The target is an FxLYD domain-containing protein from Lentilactobacillus parafarraginis.

Target sequence: MKTIRFKQTKNDYGYKTYSANVKNTTDFSFKSFSVNVKLLNANKTVIDTQPIFINDWDKGQTNRFEFTTNKRFSNYNIVKDLVD

Starting nanobody, numbered sequentially along the chain: QVQLQESGGGLVQAGGSLRLSCAASGRDSSLWVMGWFRQAPGKEREFVTAIISSGRVTNYADSVKGRFTISRDNAKNTAYLQMNSLKPEDTAVYYCAGLSSSSRYMSYSNLYWGQGTQVTVSS

Backbone model:
């Protein structure tokens, strides 16, 4: 599983949207797929959890990972949550 | 298309319990994902938890783990949030959110939102 690099794609009065286009490089197709993005401060403390849900993510296909927050964060970790 | 209606909010003493409901209605109201967010006065809206149509539950926000339980009744298109051991910091407007199975990915712009229900926890 490769590192996902989000970039800011929108700013709505402080609510910033972060997006990445992610290719399914596994051997599996997913009807549903979800991860949680743990937002970290400079001390590596989790300050927020942001869900990402993906539908119909076939092997080799690209889908969009996206979340929106107005919290300031320094880094993030991605934790796998649900797979069907 | 889809309307979400929350109920069950109110005033409760610290240590008490409340059960919130979110009923989905309208065309295509069998949502793939149903979940809860909350927003306290002067604070950012935060994710609480979600449940998918299979009944599987996503991770709970750290602040509510062990105290809150999400469930759903697909026959009624309704999700529930059982809130136990309530604390004053749980005071917020609780919003139901839903995601249609026709959506390829979650975005805030493609979530259905309820109008919110106030939960107030007094000491």
């Amino acid at each position: 599983m490769k590192t996902i690099r989000f970039k800011q794609t929108k700013n709505d009065y402080g609510y910033k949207t972060y997006s990445a286009n992610v290719k399914n490089t596994t051997d599996f197709s997913f009807k549903s797929f979800s991860v949680n993005v743990k937002l970290l401060n400079a001390n590596k403390t989790v300050i927020d959890t942001q869900p990402i849900f993906i539908n119909d993510w076939d092997k080799g296909q690209t889908n969009r990972f996206e979340f929106t927050t107005n919290k300031r964060f320094s880094n993030y970790n991605i934790v796998k949550d649900l797979v069907d | 298309q889809v309307q979400l209606q929350e109920s069950g909010g109110g005033l409760v003493q610290a240590g008490g319990s409340l059960r919130l409901s979110c009923a989905a209605s309208g065309r295509d109201s069998s949502l793939w994902v149903m979940g809860w967010f909350r927003q306290a006065p002067g604070k950012e809206r935060e994710f609480v938890t979600a449940i998918i149509s299979s009944g599987r539950v996503t991770n709970y926000a750290d602040s509510v783990k062990g105290r809150f339980t999400i469930s759903r009744d697909n026959a009624k298109n309704t999700a529930y949030l059982q809130m136990n051991s309530l604390k004053p910091e749980d005071t917020a407007v609780y919003y139901c959110a839903g995601l249609s199975s026709s959506s390829r990915y979650m975005s805030y712009s493609n979530l259905y939102w309820g109008q919110g229900t106030q939960v107030t926890v007094s000491s």

All structures and binding effects described here come from computer prediction, not from experiments.

The first variant, V57A+S102P, is a much poorer predicted binder than the starting design. The binder's Val57, in CDR2, only grazes the target's Leu82, and its Ser102, in CDR3, only grazes the target's Asn55, yet once both are changed the nanobody cannot be placed reliably. Proline restricts the backbone and could distort CDR3, while alanine may give CDR2 less support. The two effects cannot be separated, and the starting sequence remains the working design.

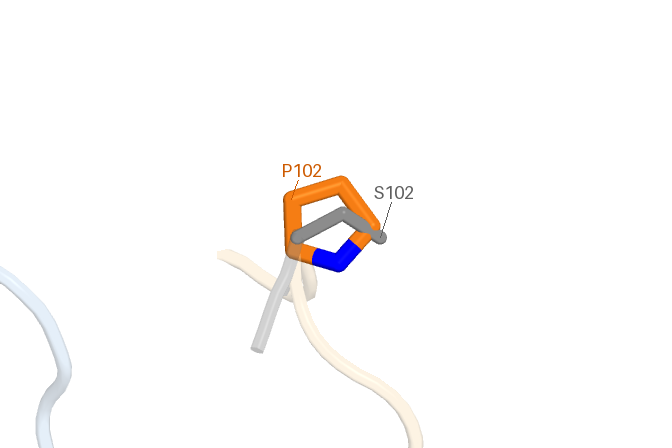
S102P, with no target residue near enough to draw; close-ups show the old side chain in gray, the new one in orange and target residues in blue. Only one of the repeated predictions is pictured each time, with dashes for its possible hydrogen bonds; only those that persist from model to model count as bonds in the text.

With S54Y+S101H, predicted binding is essentially unchanged. In CDR2, Ser54 has a marginal contact with the target's Asp84, whereas the longer tyrosine lies against the target's Lys31. In CDR3, His101 keeps the hydrogen bond that Ser101 makes to the target's Asn55, as it can, since that bond uses the binder's backbone. Elsewhere, the binder's Trp32 loses contact with the target's Ser32, and the binder's Lys65 approaches the like-charged Lys38 of the target. Gains and losses may cancel, and neither mutation is kept.

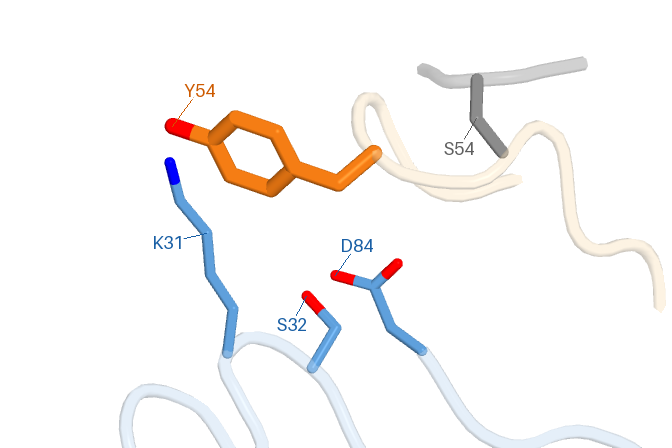
S54Y beside the target's Lys31, Ser32 and Asp84.

W32Y+S107P gives a far poorer predicted binder. Trp32, in CDR1, spreads its large ring over the target's Ser32, Phe53, Ile54 and Asn55, and Ser107, in CDR3, hydrogen-bonds to the target's Glu66. The variant has no dependable binding arrangement. Tyrosine changes the size and polarity of the ring, and proline removes a hydrogen-bond donor while stiffening the loop, so either could be responsible.

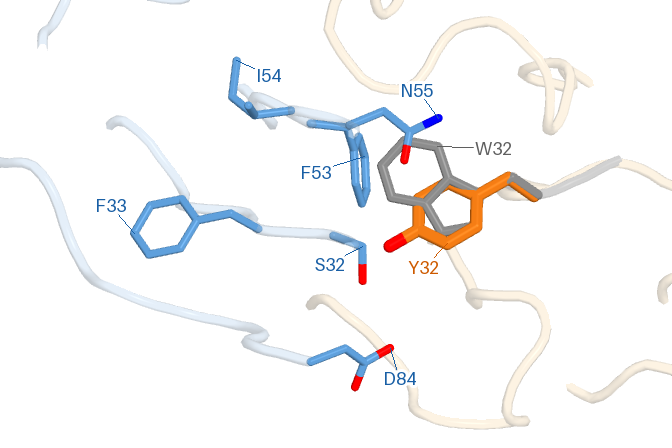
W32Y, with the variant laid onto the earlier design's pose, near the target's Ser32, Phe53, Ile54 and Asn55.

V57T makes the nanobody a better predicted binder. Threonine has nearly the same branched shape as valine, with a hydroxyl in place of one methyl group, and it brushes the target's Leu82 just as lightly. The contacts therefore do not explain the gain. One possibility is that a more polar side chain of the same shape suits this edge of the interface. V57T enters the working design.

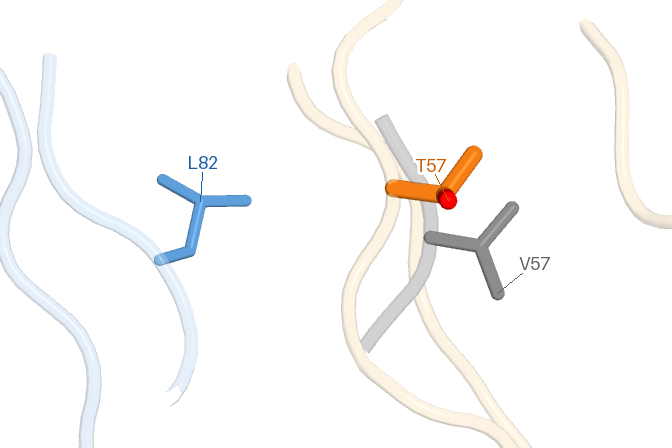
V57T next to the target's Leu82.

S107G yields a poorer predicted binder than this new working design. Glycine has no side chain to hydrogen-bond with the target's Glu66, and it makes no lasting contact in exchange. Nearby, the backbones of the binder's Ser103 and Arg104 lose their hydrogen bonds to the target's Asn55 and Asn63, respectively, although Arg104 gains one to the backbone of Asn55. The binder's Ser54 also loses a hydrogen bond to the target's Asp84. These changes suggest that serine at 107 helps hold CDR3 in position, so it stays.

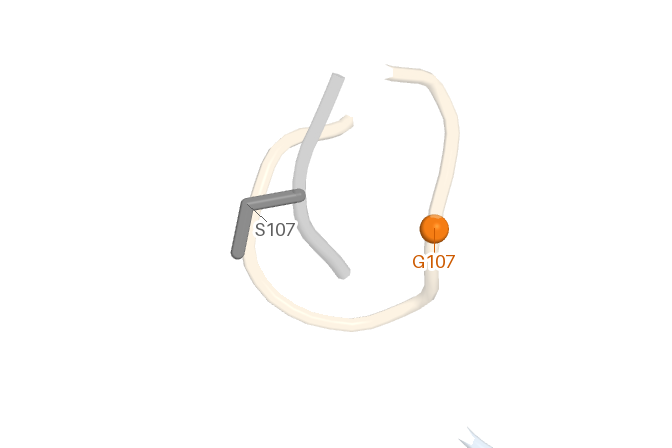
S107G, with the old binder laid onto the new pose and no target residue near enough to draw.

The variant W32Y+T57V is a much poorer predicted binder. In the working design, Trp32 hydrogen-bonds to the target's Ser32 as well as covering the patch around Phe53, while Thr57 skims the target's Leu82. After the mutations, the prediction cannot settle on a complex. Because T57V undoes the earlier gain, this sequence is simply the starting design with W32Y. The starting design does have a defined interface, which points to tyrosine at 32 as a liability in its own right.

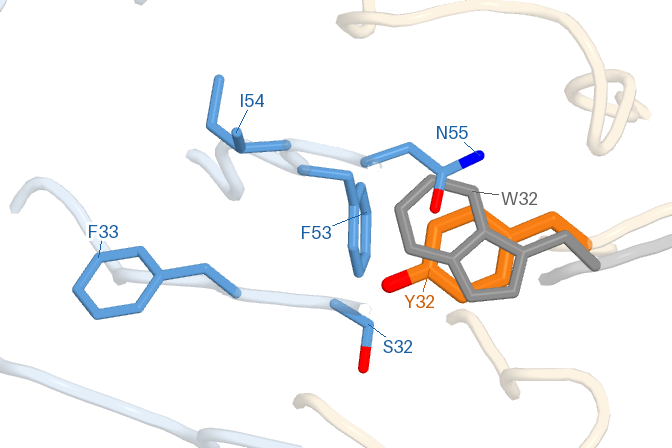
W32Y among the target's Ser32, Phe33, Phe53, Ile54 and Asn55.

W32Y+S101P is also far poorer as a predicted binder, and again its position on the target is uncertain. It replaces the tryptophan lying over the target's Phe53, Ile54 and Asn55, together with the serine whose backbone bonds to that same Asn55. Histidine preserves this bond, but proline lacks a backbone NH and allows fewer loop shapes. It may add to the damage, though the tyrosine could be enough to account for it. The working design is unchanged.

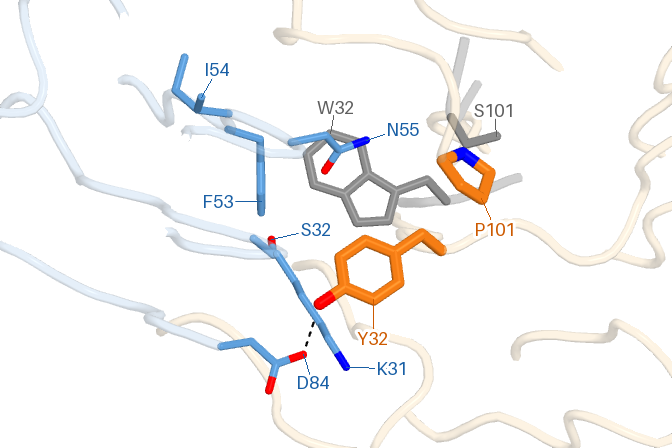
W32Y and S101P near the target's Ser32, Phe53, Ile54 and Asn55.

A poorer predicted binder results from V33F+T58V. In CDR1, Phe33 rests against the target's Phe53 just as Val33 does, so the extra bulk finds no new partner. In CDR2, Thr58 touches the target's Phe53 and Asp81, but valine, which has no hydroxyl to offer a carboxylate, keeps only Phe53. The binder's Trp32 also loses contact with the target's Ile54, and its Ser54 loses the bond to the target's Asp84. Crowding at 33 or lost polarity at 58 could be the cause, and both mutations are dropped.

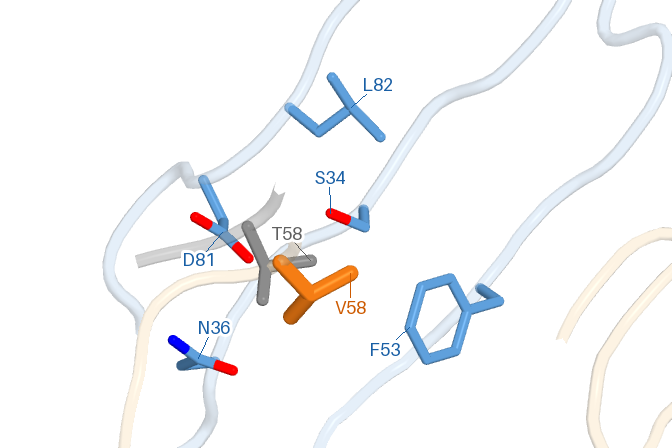
T58V with the target's Ser34, Asn36, Phe53, Asp81 and Leu82.

Y105R on its own produces a much poorer predicted binder. Tyr105, in CDR3, lies against the target's Arg64, and with arginine in its place no credible complex emerges. An aromatic ring is a good partner for an arginine side chain, offering a flat face to both its carbon chain and its charged tip. The mutation removes that ring and would bring two positive charges together, which probably explains the result. Tyr105 is retained.

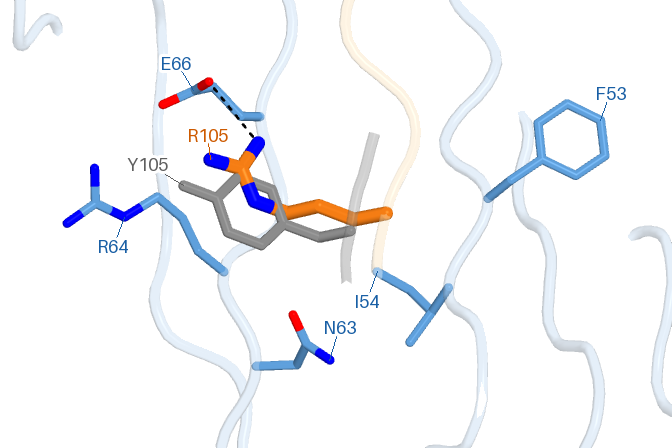
Y105R near the target's Arg64, Asn63 and Glu66.

W32I is neither a better nor a poorer predicted binder. Isoleucine keeps contact with the target's Asn55 but gives up the tryptophan's contacts with Ser32, Phe53 and Ile54, including the hydrogen bond to Ser32. The binder's Ser101 also loses its backbone bond to the target's Asn55. Why so much can be lost at no apparent cost is unclear from the contacts. It does suggest that the trouble with tyrosine is something particular to that side chain, beyond the mere absence of tryptophan. With nothing gained, Trp32 stays.

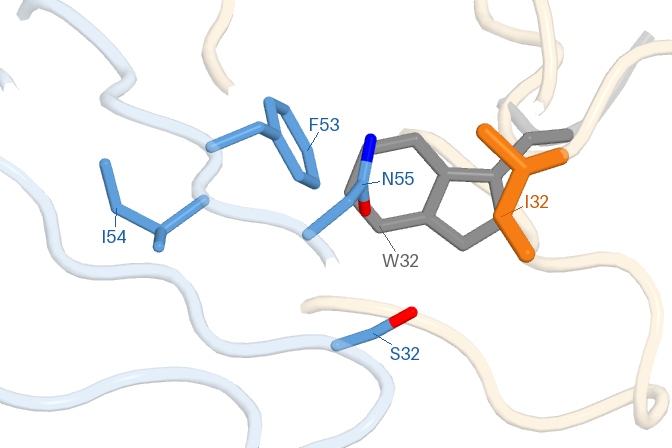
W32I beside the target's Ser32, Phe53, Ile54 and Asn55.

T57D is a poorer predicted binder. In place of threonine's light touch on the target's Leu82, aspartate forms a salt bridge with the target's Lys80, and the binder's Lys65 gains another with the target's Asp81. However, the binder's Asn59 no longer nestles against Asp81, and its Ser54 loses the bond to the target's Asp84. Surface salt bridges compete with water and often contribute little, and here they seem not to make up for a disturbed CDR2. Thr57 remains in the working design.

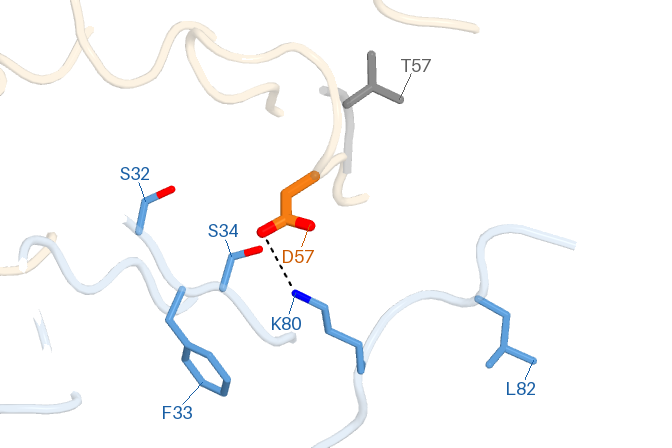
T57D near the target's Lys80 and Leu82.

With T58S, the nanobody is a better predicted binder. Thr58 sits against the target's Phe53 and Asp81, whereas serine forms a hydrogen bond to Asp81. Threonine makes such a bond in the starting design but not in the working design, so removing its methyl group may let the hydroxyl line up more readily with the carboxylate. The binder's framework Glu44 loses contact with the target's Asn70, apparently a tolerable cost. T58S joins V57T in the working design.

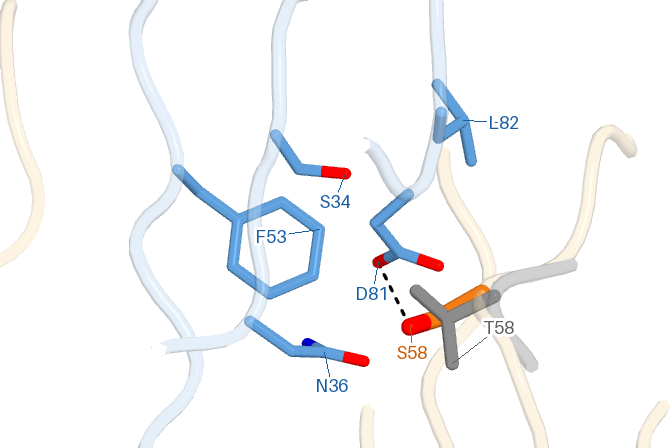
T58S with the target's Asp81, Phe53 and Asn36.

R56V+Y108N is a better predicted binder again. In CDR2, Arg56 leans on the target's Leu82, hydrogen-bonds to the backbone of Val83 and forms a salt bridge with Asp84, while valine keeps only the nonpolar contact with Leu82. In CDR3, Asn108 meets the target's Thr68 as Tyr108 does. The binder's Trp32 lies less closely on the target's Ser32, and its Asn59 loses a hydrogen bond to the target's Asn36. These losses do not explain an improvement. Smaller side chains may be easier to accommodate, but neither mutation can be credited alone, and both are carried forward.

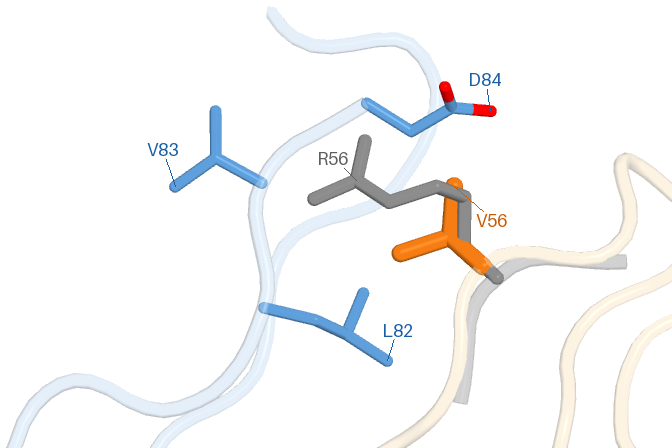
R56V alongside the target's Leu82, Val83 and Asp84.

T57S turns the working design into a much poorer predicted binder. Serine loses even the faint contact with the target's Leu82. The binder's Trp32 trades its hydrogen bond to the target's Ser32 for a plain contact, and its Asn59 stops resting on the target's Asp81, while framework residues Glu44 and Phe47 gain contacts with the target's Asn70 and Thr49. This looks like a shift of the whole nanobody. Since threonine outperforms valine, aspartate and serine here, both its branch and its hydroxyl seem to matter, perhaps by shaping CDR2. Thr57 is kept.

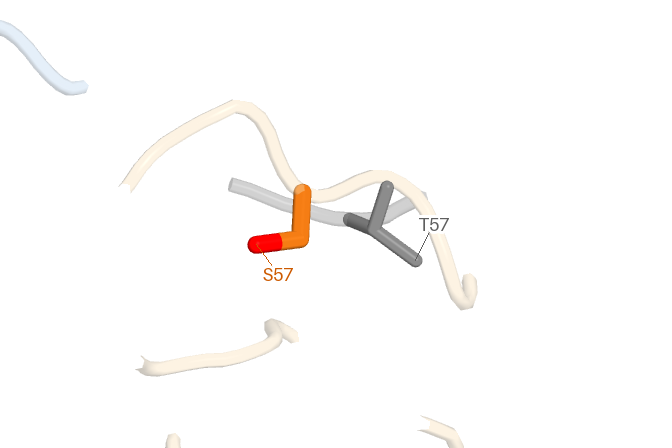
T57S, with no target residue near enough to draw.

For S107H, the result is a far poorer predicted binder. Histidine keeps the hydrogen bond to the target's Glu66 and adds ring contact with it, and the binder's Val56 gains contact with the target's Asp84. But the binder's Ser58 loses its bond to the target's Asp81, and the backbones of Ser101 and Arg104 lose theirs to the target's Asn55 and Asn63. The larger side chain probably pushes CDR3 out of place. Together with the glycine variant, this suggests that position 107 needs a hydrogen-bonding group that is also small, and Ser107 stays.

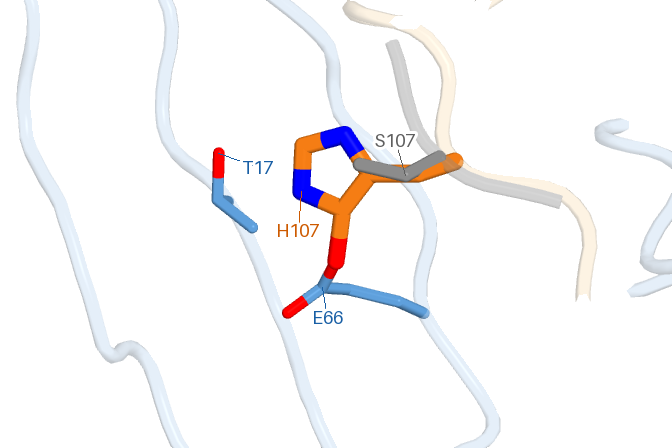
S107H near the target's Glu66 and Thr17.

S58Y is a much poorer predicted binder. Serine's hydrogen bond to the target's Asp81 gives way to a ring that touches the target's Ser34, Val35, Asn36, Pro51, Phe53 and Asp81, with hydrogen bonds to Asn36 and the backbone of Val35. Meanwhile, the binder's Ala50 and Ile52 both lose contact with the target's Phe53. The tyrosine seems to wedge into the interface and separate surfaces that already fit, showing how a residue can gain contacts at the expense of its neighbours. The mutation is not kept.

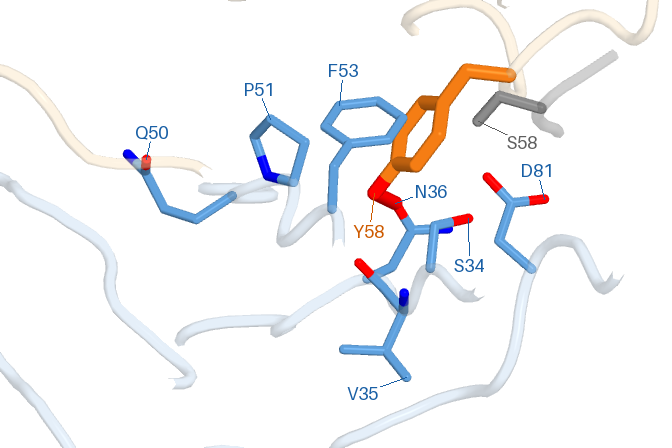
S58Y among the target's Ser34, Val35, Asn36, Pro51, Phe53 and Asp81.

The best design overall carries R56V+V57T+T58S+Y108N. It is a far better predicted binder than the starting nanobody, and its interface is modelled with confidence.

Final sequence: QVQLQESGGGLVQAGGSLRLSCAASGRDSSLWVMGWFRQAPGKEREFVTAIISSGVTSNYADSVKGRFTISRDNAKNTAYLQMNSLKPEDTAVYYCAGLSSSSRYMSNSNLYWGQGTQVTVSS

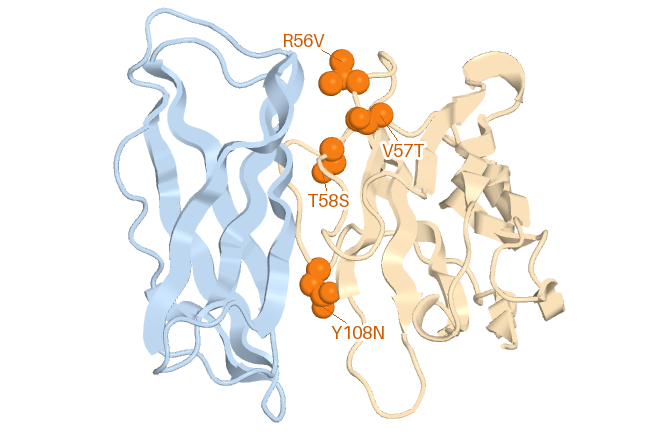
The whole final complex, with the target in pale blue, the binder in pale orange and the side chains that differ from the start as orange spheres.

For this target, the predictions favor a nonpolar surface around its Phe53, supplied by the binder's Trp32, Val33, Ala50, Ile52 and Met106, with Phe47 against the target's Pro51. Isoleucine is tolerated at binder position 32, but tyrosine is best avoided. CDR3 should keep its backbone hydrogen bonds to the target's Phe53, Asn55 and Asn63. It also does best with the aromatic Tyr105, rather than a positive charge, facing the target's Arg64, and with the small Ser107 bonding to the target's Glu66. Every variant with a proline in this loop fares badly, though each carries a second mutation.

Along the target's Asp81 to Asp84, the predictions favor compact CDR2 side chains: threonine at 57, serine at 58 and Asn59 bonding to Asp81, and Ser54 bonding to Asp84. Valine at 56, against the target's Leu82, is favored as a pair with asparagine at 108, against the target's Thr68. The changes to avoid are bulky rings at 58 or 107, glycine at 107, and serine or aspartate at 57. Added contacts and salt bridges are not expected to help when they come at the cost of the existing fit.